Biochemist: A glutamate on a helix of the toxin HicA meets an arginine, a threonine, a tryptophan and an isoleucine from our starting nanobody. Both chains are numbered sequentially, without antibody numbering.

Target: MPKIPVITPRRLMKILRSLGFQKDHITGSHFVFYHPQTKKRAVVPRHLKDLPKGTLMSILREVGISKEEFGSLL

Starting nanobody: QVQLQESGGGLVQPGGSLRLSCAASGSTFPIFRMGWYRQPPGKQREWVATIYITGITIYADSVKGRFAISRDNAKNTVYLQMNDLKPEDTAVYYCNARVLFESSWGQGTQVTVSS

Here is the predicted structure of the unmutated complex.
Amino acid sequence: MPKIPVITPRRLMKILRSLGFQKDHITGSHFVFYHPQTKKRAVVPRHLKDLPKGTLMSILREVGISKEEFGSLL
Amino acid sequence: QVQLQESGGGLVQPGGSLRLSCAASGSTFPIFRMGWYRQPPGKQREWVATIYITGITIYADSVKGRFAISRDNAKNTVYLQMNDLKPEDTAVYYCNARVLFESSWGQGTQVTVSS
Repeated sequence: MPKIPVITPRRLMKILRSLGFQKDHITGSHFVFYHPQTKKRAVVPRHLKDLPKGTLMSILREVGISKEEFGSLL
Repeated sequence: QVQLQESGGGLVQPGGSLRLSCAASGSTFPIFRMGWYRQPPGKQREWVATIYITGITIYADSVKGRFAISRDNAKNTVYLQMNDLKPEDTAVYYCNARVLFESSWGQGTQVTVSS
């Protein structure tokens, strides 16, 4: 039963980069990441200290990472 | 849609080893992540291990140090080396790939650890 962790956008972006995502551009209040090999995109809020859990789960679902997997990537 | 074909299951004694394989076909994009799940008798399916396209591997606590996941660069094939097998590792093992919002699953391969 992994808990959904509280993490910063910076920590999430570090994980995304380890999985091959690259910062593509900034649009307003978000960083847009792009994965060149798979053409996936991830959009991460810029200006939050901690990601809301719903927002984190949305990003993880978009990228294809389950809760269990994410707990092991931390 | 990705098609997955598992192989390598069987009957093994406690302390023994098996190597599972999962070959992926049908995708026009590199597969971002591939993984293994298992369903023990009478229990829900549980995550075992994942390998990402960058080579990063992650494991469930119950298998760390005993199982190793790897992938073949050229063949879109993932392997699960299972060492020091215990009766509680008995399960149907499923290969999984997630492409966008769709999961693809293999048919499963039975692993039985019994004296």

Structural biologist: That is HicA's Glu69. Every structure and binding outcome here comes from computation, not experiment.

Biochemist: The first candidate is I56V, in CDR2, where the isoleucine rests on target Ser18 and Leu19. Is it an upgrade?

Structural biologist: Yes, a predicted upgrade, and it becomes the parent for further replacements. Valine keeps only Leu19. The contacts don't explain the gain.

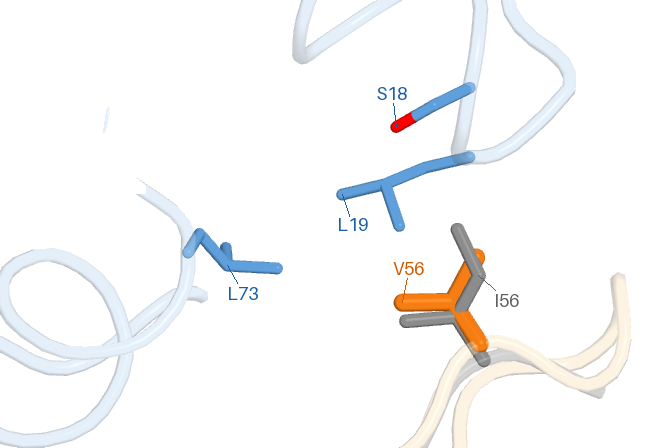
I56V near target Ser18, Leu19 and Leu73, with the old side chain gray, the new one orange and target residues blue. The close-ups each come from a single predicted structure, whose polar contacts are dashed; the text goes by what most predictions agree on, which may be fewer bonds.

Biochemist: Ile53 in CDR2 lies against target Gln37. Would I53V be expected to raise or lower binding?

Structural biologist: Lower it, most likely. Valine only grazes target Leu19, His35 and Gln37, so it seems too short to pack well.

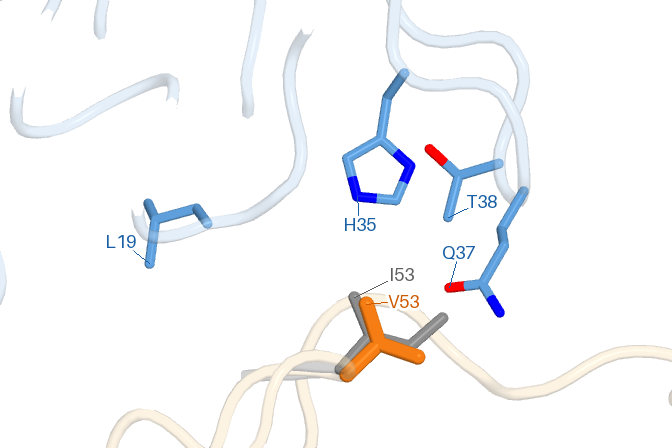
I53V near target Leu19, His35, Gln37 and Thr38.

Biochemist: Arg33 in CDR1 forms a salt bridge with target Glu69, Tyr52 contacts target Leu19 and Leu73, and Ile58 covers target Glu69, Ser72 and Leu73. Does R33E+Y52P+I58R hurt?

Structural biologist: Yes, it likely hurts badly, and no reliable complex emerges. Charge repulsion at Glu69 and lost hydrophobic packing are plausible but inseparable causes.

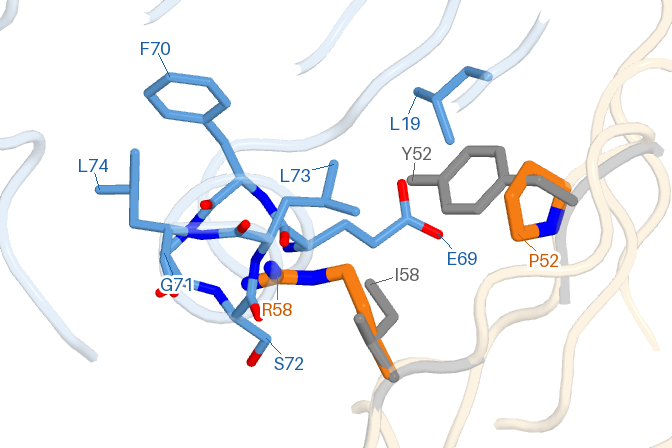
I58R and Y52P laid onto the parent's pose, near target Leu19, Glu69, Ser72 and Leu73.

Biochemist: Leu100 in CDR3 just brushes target Lys40. Does L100G leave predicted binding intact?

Structural biologist: No, it impairs predicted binding. Glycine skims target Lys40, Glu62 and Gly64, which offers no clear explanation.

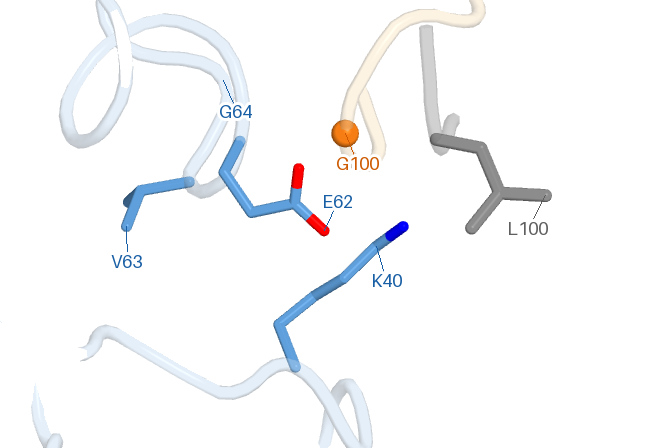
L100G near target Lys40, Glu62, Val63 and Gly64.

Biochemist: Phe29 in CDR1 leans on target Lys39, while Arg33 and Ile58 meet target Glu69. Sort F29L+R33Y+I58T by prediction: stronger, weaker or no change?

Structural biologist: A far weaker predicted binder, without a trustworthy pose. Tyrosine cannot supply the salt bridge, though the other replacements may share the blame.

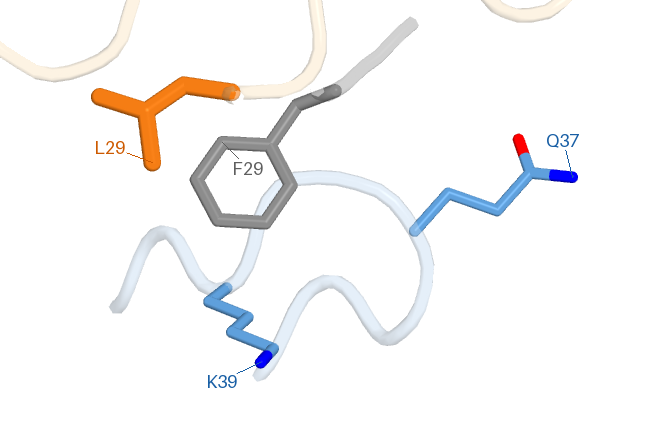
F29L laid onto the parent's pose, near target Gln37 and Lys39.

Biochemist: Phe32 in CDR1 nestles among target Leu19, Phe21, His35, Thr38 and Lys40. Is F32L an upgrade?

Structural biologist: No, a large predicted downgrade, with no convincing placement. Leucine is hydrophobic too, so the ring's size and flatness probably matter.

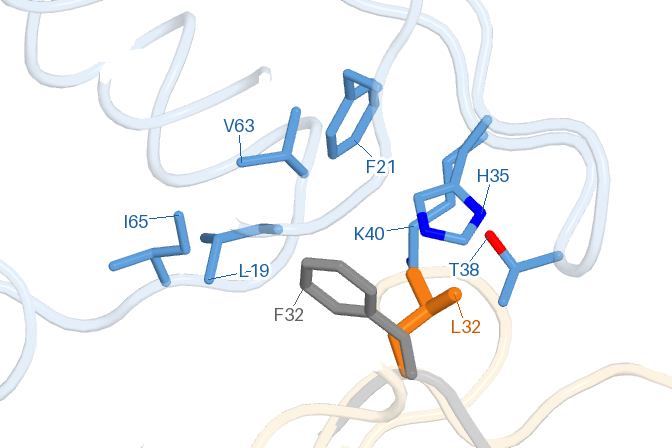
F32L laid onto the parent's pose, near target Leu19, Phe21, His35, Thr38 and Lys40.

Biochemist: Would F32V, at that same spot, be predicted to raise or lower binding?

Structural biologist: Lower it sharply, most likely. Again the pose is uncertain, and valine presumably fills even less of the space.

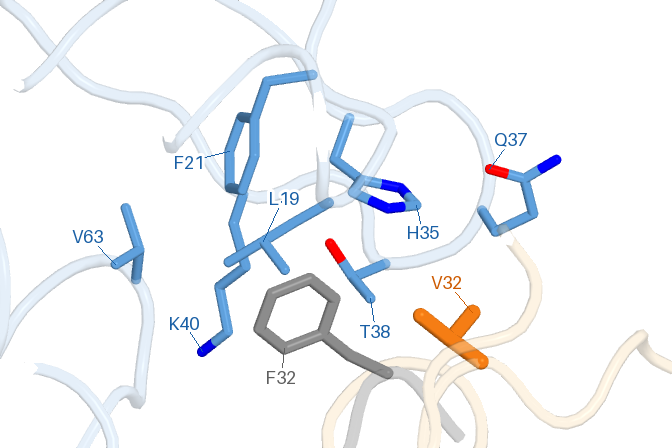
F32V near target Leu19, Phe21, His35, Thr38 and Lys40.

Biochemist: Ile53 meets target Gln37, Ile58 lies along the Glu69 helix, and Tyr59 grazes target Ser72. Does I53K+I58V+Y59F hurt?

Structural biologist: Yes, it likely does. Lys53 keeps Gln37, and Phe59's backbone hydrogen-bonds to Ser72. But Val58 loses Glu69, Phe32 loses target Leu19 and Lys40, and Tyr52 loses target Leu73. Thinner packing may outweigh the additions.

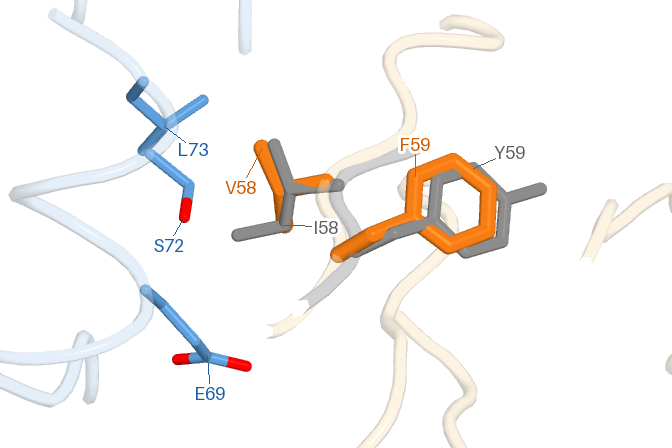
I58V and Y59F near target Glu69, Ser72 and Leu73.

Biochemist: Arg33 pairs with target Glu69. Does R33K leave modelled binding intact?

Structural biologist: Yes, and predicted binding improves greatly, making this the parent. Lysine keeps the salt bridge and hydrogen-bonds to the backbone of target Gly64; its compact charged tip may fit better between them. Leu100's backbone also bonds to target Lys40, although Arg98 now sits near that like charge.

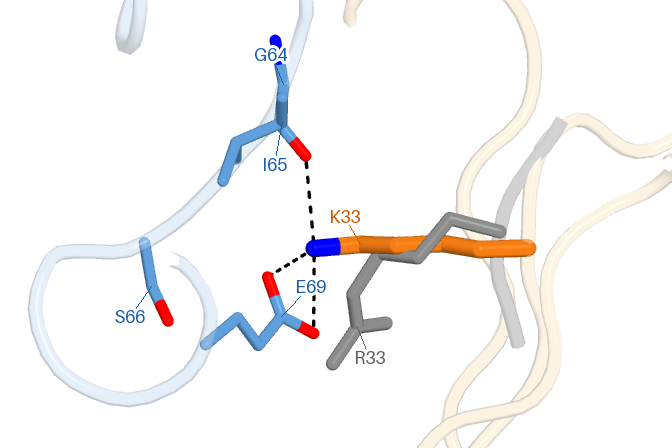
R33K near target Gly64, Ile65, Ser66 and Glu69.

Biochemist: Tyr52 contacts target Leu19 and Leu73, Leu100 has that backbone bond, and Phe101 in CDR3 brushes target Lys40 and Glu62. Which bin for Y52F+L100G+F101D?

Structural biologist: Stronger binder, by prediction, and the new parent. Phe52 keeps both leucines, Gly100 gives up the bond, and Asp101 forms a salt bridge with Lys40. That pairing may help, but no replacement earns individual credit, and L100G alone fares worse in an earlier parent.

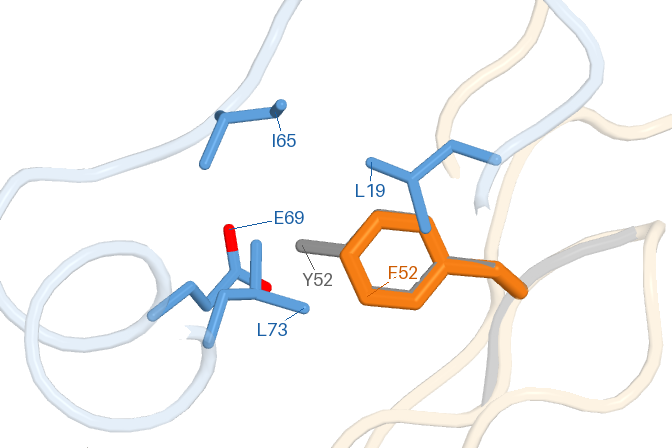
Y52F near target Leu19, Ile65, Glu69 and Leu73.

Biochemist: Phe52 now sits on those target leucines. Is F52W an upgrade?

Structural biologist: No, a predicted downgrade. Tryptophan keeps both and reaches target Glu69, but Phe32 loses Leu19. The larger ring may crowd the patch.

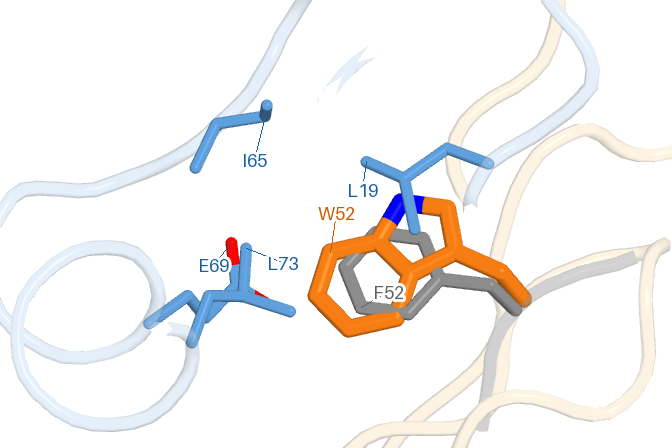
F52W near target Leu19, Ile65, Glu69 and Leu73.

Biochemist: Thr50 packs against and hydrogen-bonds to target Glu69, Ile53 meets target Gln37, and Arg98 is near target Lys40. Would T50N+I53L+R98T be expected to raise or lower binding?

Structural biologist: Lower it, most likely. Asn50 keeps the bond without the packing, Leu53 keeps Gln37, and Thr98 grazes target Gly64. Removing the like charge apparently fails to compensate, though the cause isn't isolated.

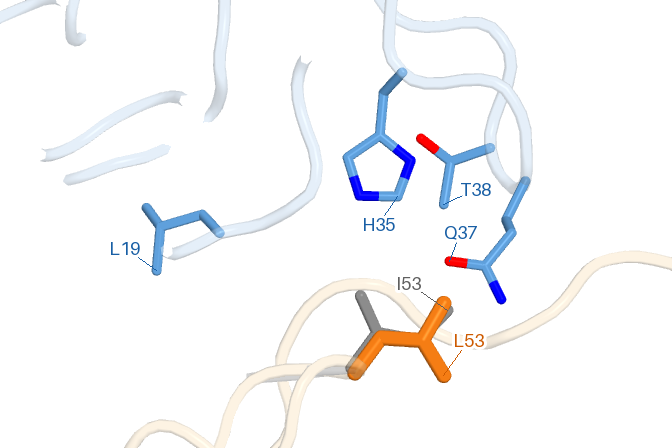
I53L near target Leu19, His35, Gln37 and Thr38.

Biochemist: Thr54 in CDR2 touches target Leu19 and hydrogen-bonds to the backbone of target Ser18. Phe29 and Thr57 make no steady contact. Does F29S+T54A+T57I hurt?

Structural biologist: No, the interaction probably stays about the same, and the parent stands. Ala54 keeps Leu19 without the bond, while Ser29 and Ile57 have no lasting contact, which may explain the tolerance.

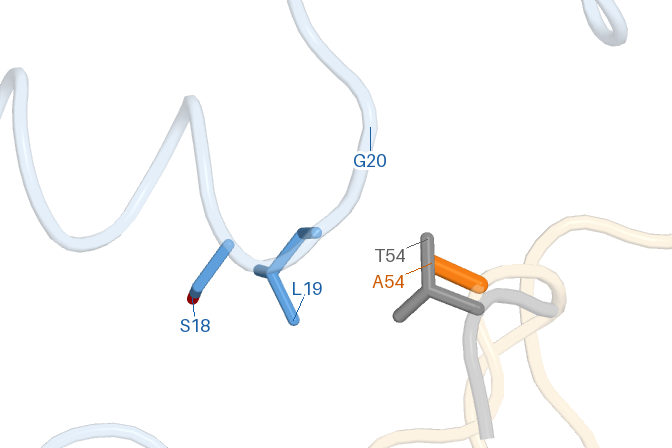
T54A near target Ser18, Leu19 and Gly20.

Biochemist: With Ile53 on target Gln37, Thr54 on target Ser18 and Leu19, and Ile58 along the Glu69 helix, is I53V+T54D+I58V expected to leave binding intact?

Structural biologist: No, it impairs predicted binding. Val58 keeps its partners and Asp54 bonds to target His35 instead of Ser18, but Val53 makes only glancing contact and Phe32 loses Leu19 and His35. I53V is suspect, given its earlier result.

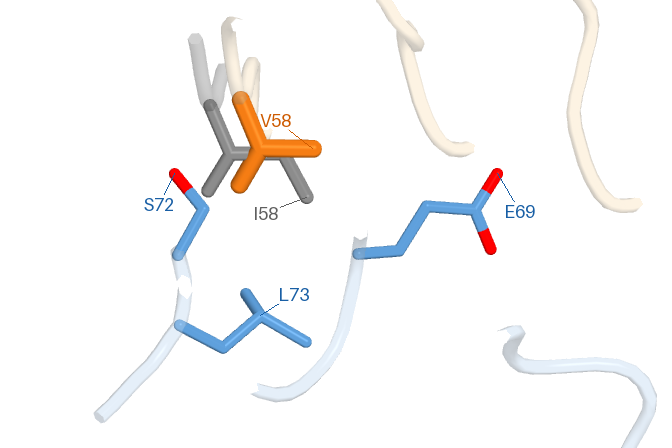
I58V near target Glu69, Ser72 and Leu73.

Biochemist: Which bin for T54A alone, where threonine bonds to target Ser18?

Structural biologist: No real change predicted, so the parent stays. Alanine keeps target Leu19, and the hydrogen bond looks dispensable. Phe32 trades Leu19 for target Val63, so losing that contact need not be costly.

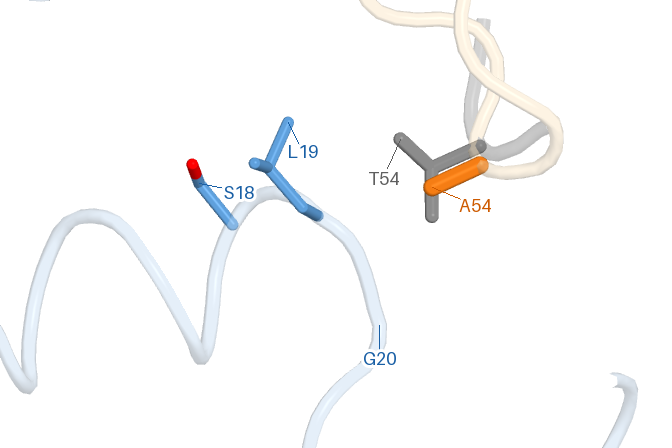
T54A near target Ser18, Leu19 and Gly20.

Biochemist: Ile53 meets target Gln37, Thr54 bonds to target Ser18, and Asp101 pairs with target Lys40. Is I53V+T54E+D101Y an upgrade?

Structural biologist: No, a predicted downgrade. Glu54 bonds to Gln37 and Tyr101 to target Glu62, but the salt bridge disappears and Val53 again packs poorly. Either loss could contribute.

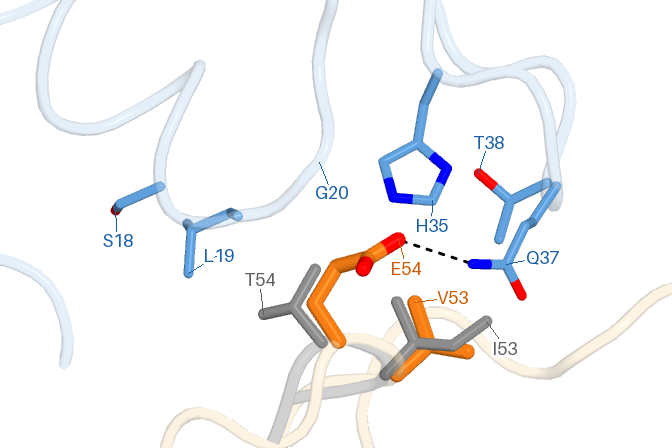
T54E and I53V near target Ser18, Leu19, Gly20, His35, Gln37 and Thr38.

Biochemist: Phe52 spans target Leu19 and Leu73. Is F52A predicted to raise or lower binding?

Structural biologist: Lower it, most likely. Alanine scarcely reaches Leu19, and Val56 loses that contact too. Alongside tryptophan's result, this suggests a single ring fits best.

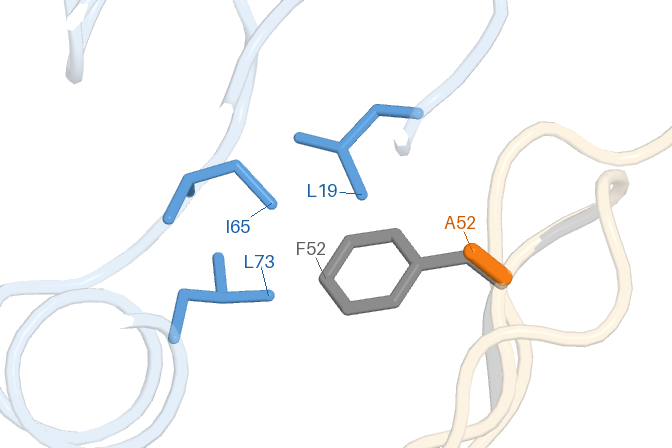
F52A near target Leu19, Ile65 and Leu73.

Biochemist: Which design comes out on top?

Structural biologist: The one carrying R33K+Y52F+I56V+L100G+F101D, with a confidently modelled interface and far better predicted binding than the start.

Final nanobody: QVQLQESGGGLVQPGGSLRLSCAASGSTFPIFKMGWYRQPPGKQREWVATIFITGVTIYADSVKGRFAISRDNAKNTVYLQMNDLKPEDTAVYYCNARVGDESSWGQGTQVTVSS

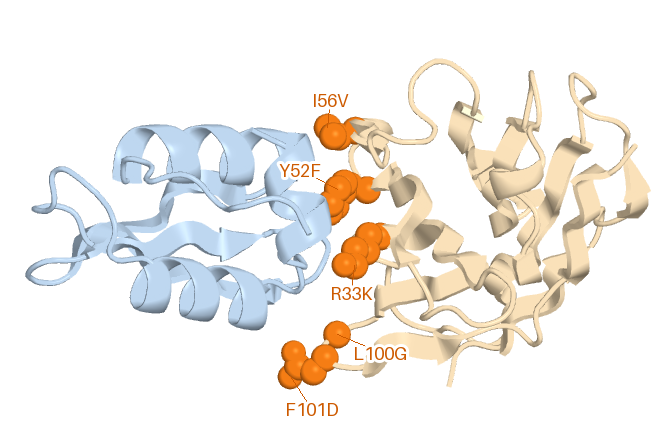
The final complex, with the target pale blue, the nanobody pale orange and side chains differing from the start as orange spheres.

Biochemist: What does HicA want from a binder?

Structural biologist: The predictions favor Phe32 against target Leu19, Phe21, His35 and Thr38, and Lys33 linking target Glu69 to the Gly64 backbone. They favor a single aromatic ring at 52 over target Leu19 and Leu73, valine at 56, and isoleucine over valine at 53. Trp47, Thr50 and Ile58 cover the Glu69 helix, and Asp101 complements target Lys40, though none is tested alone. Position 54 tolerates alanine, and 29 and 57 appear permissive.

They argue against smaller aliphatic side chains at 32, either alanine or tryptophan at 52 and, on evidence from combined replacements only, removing the positive charge at 33.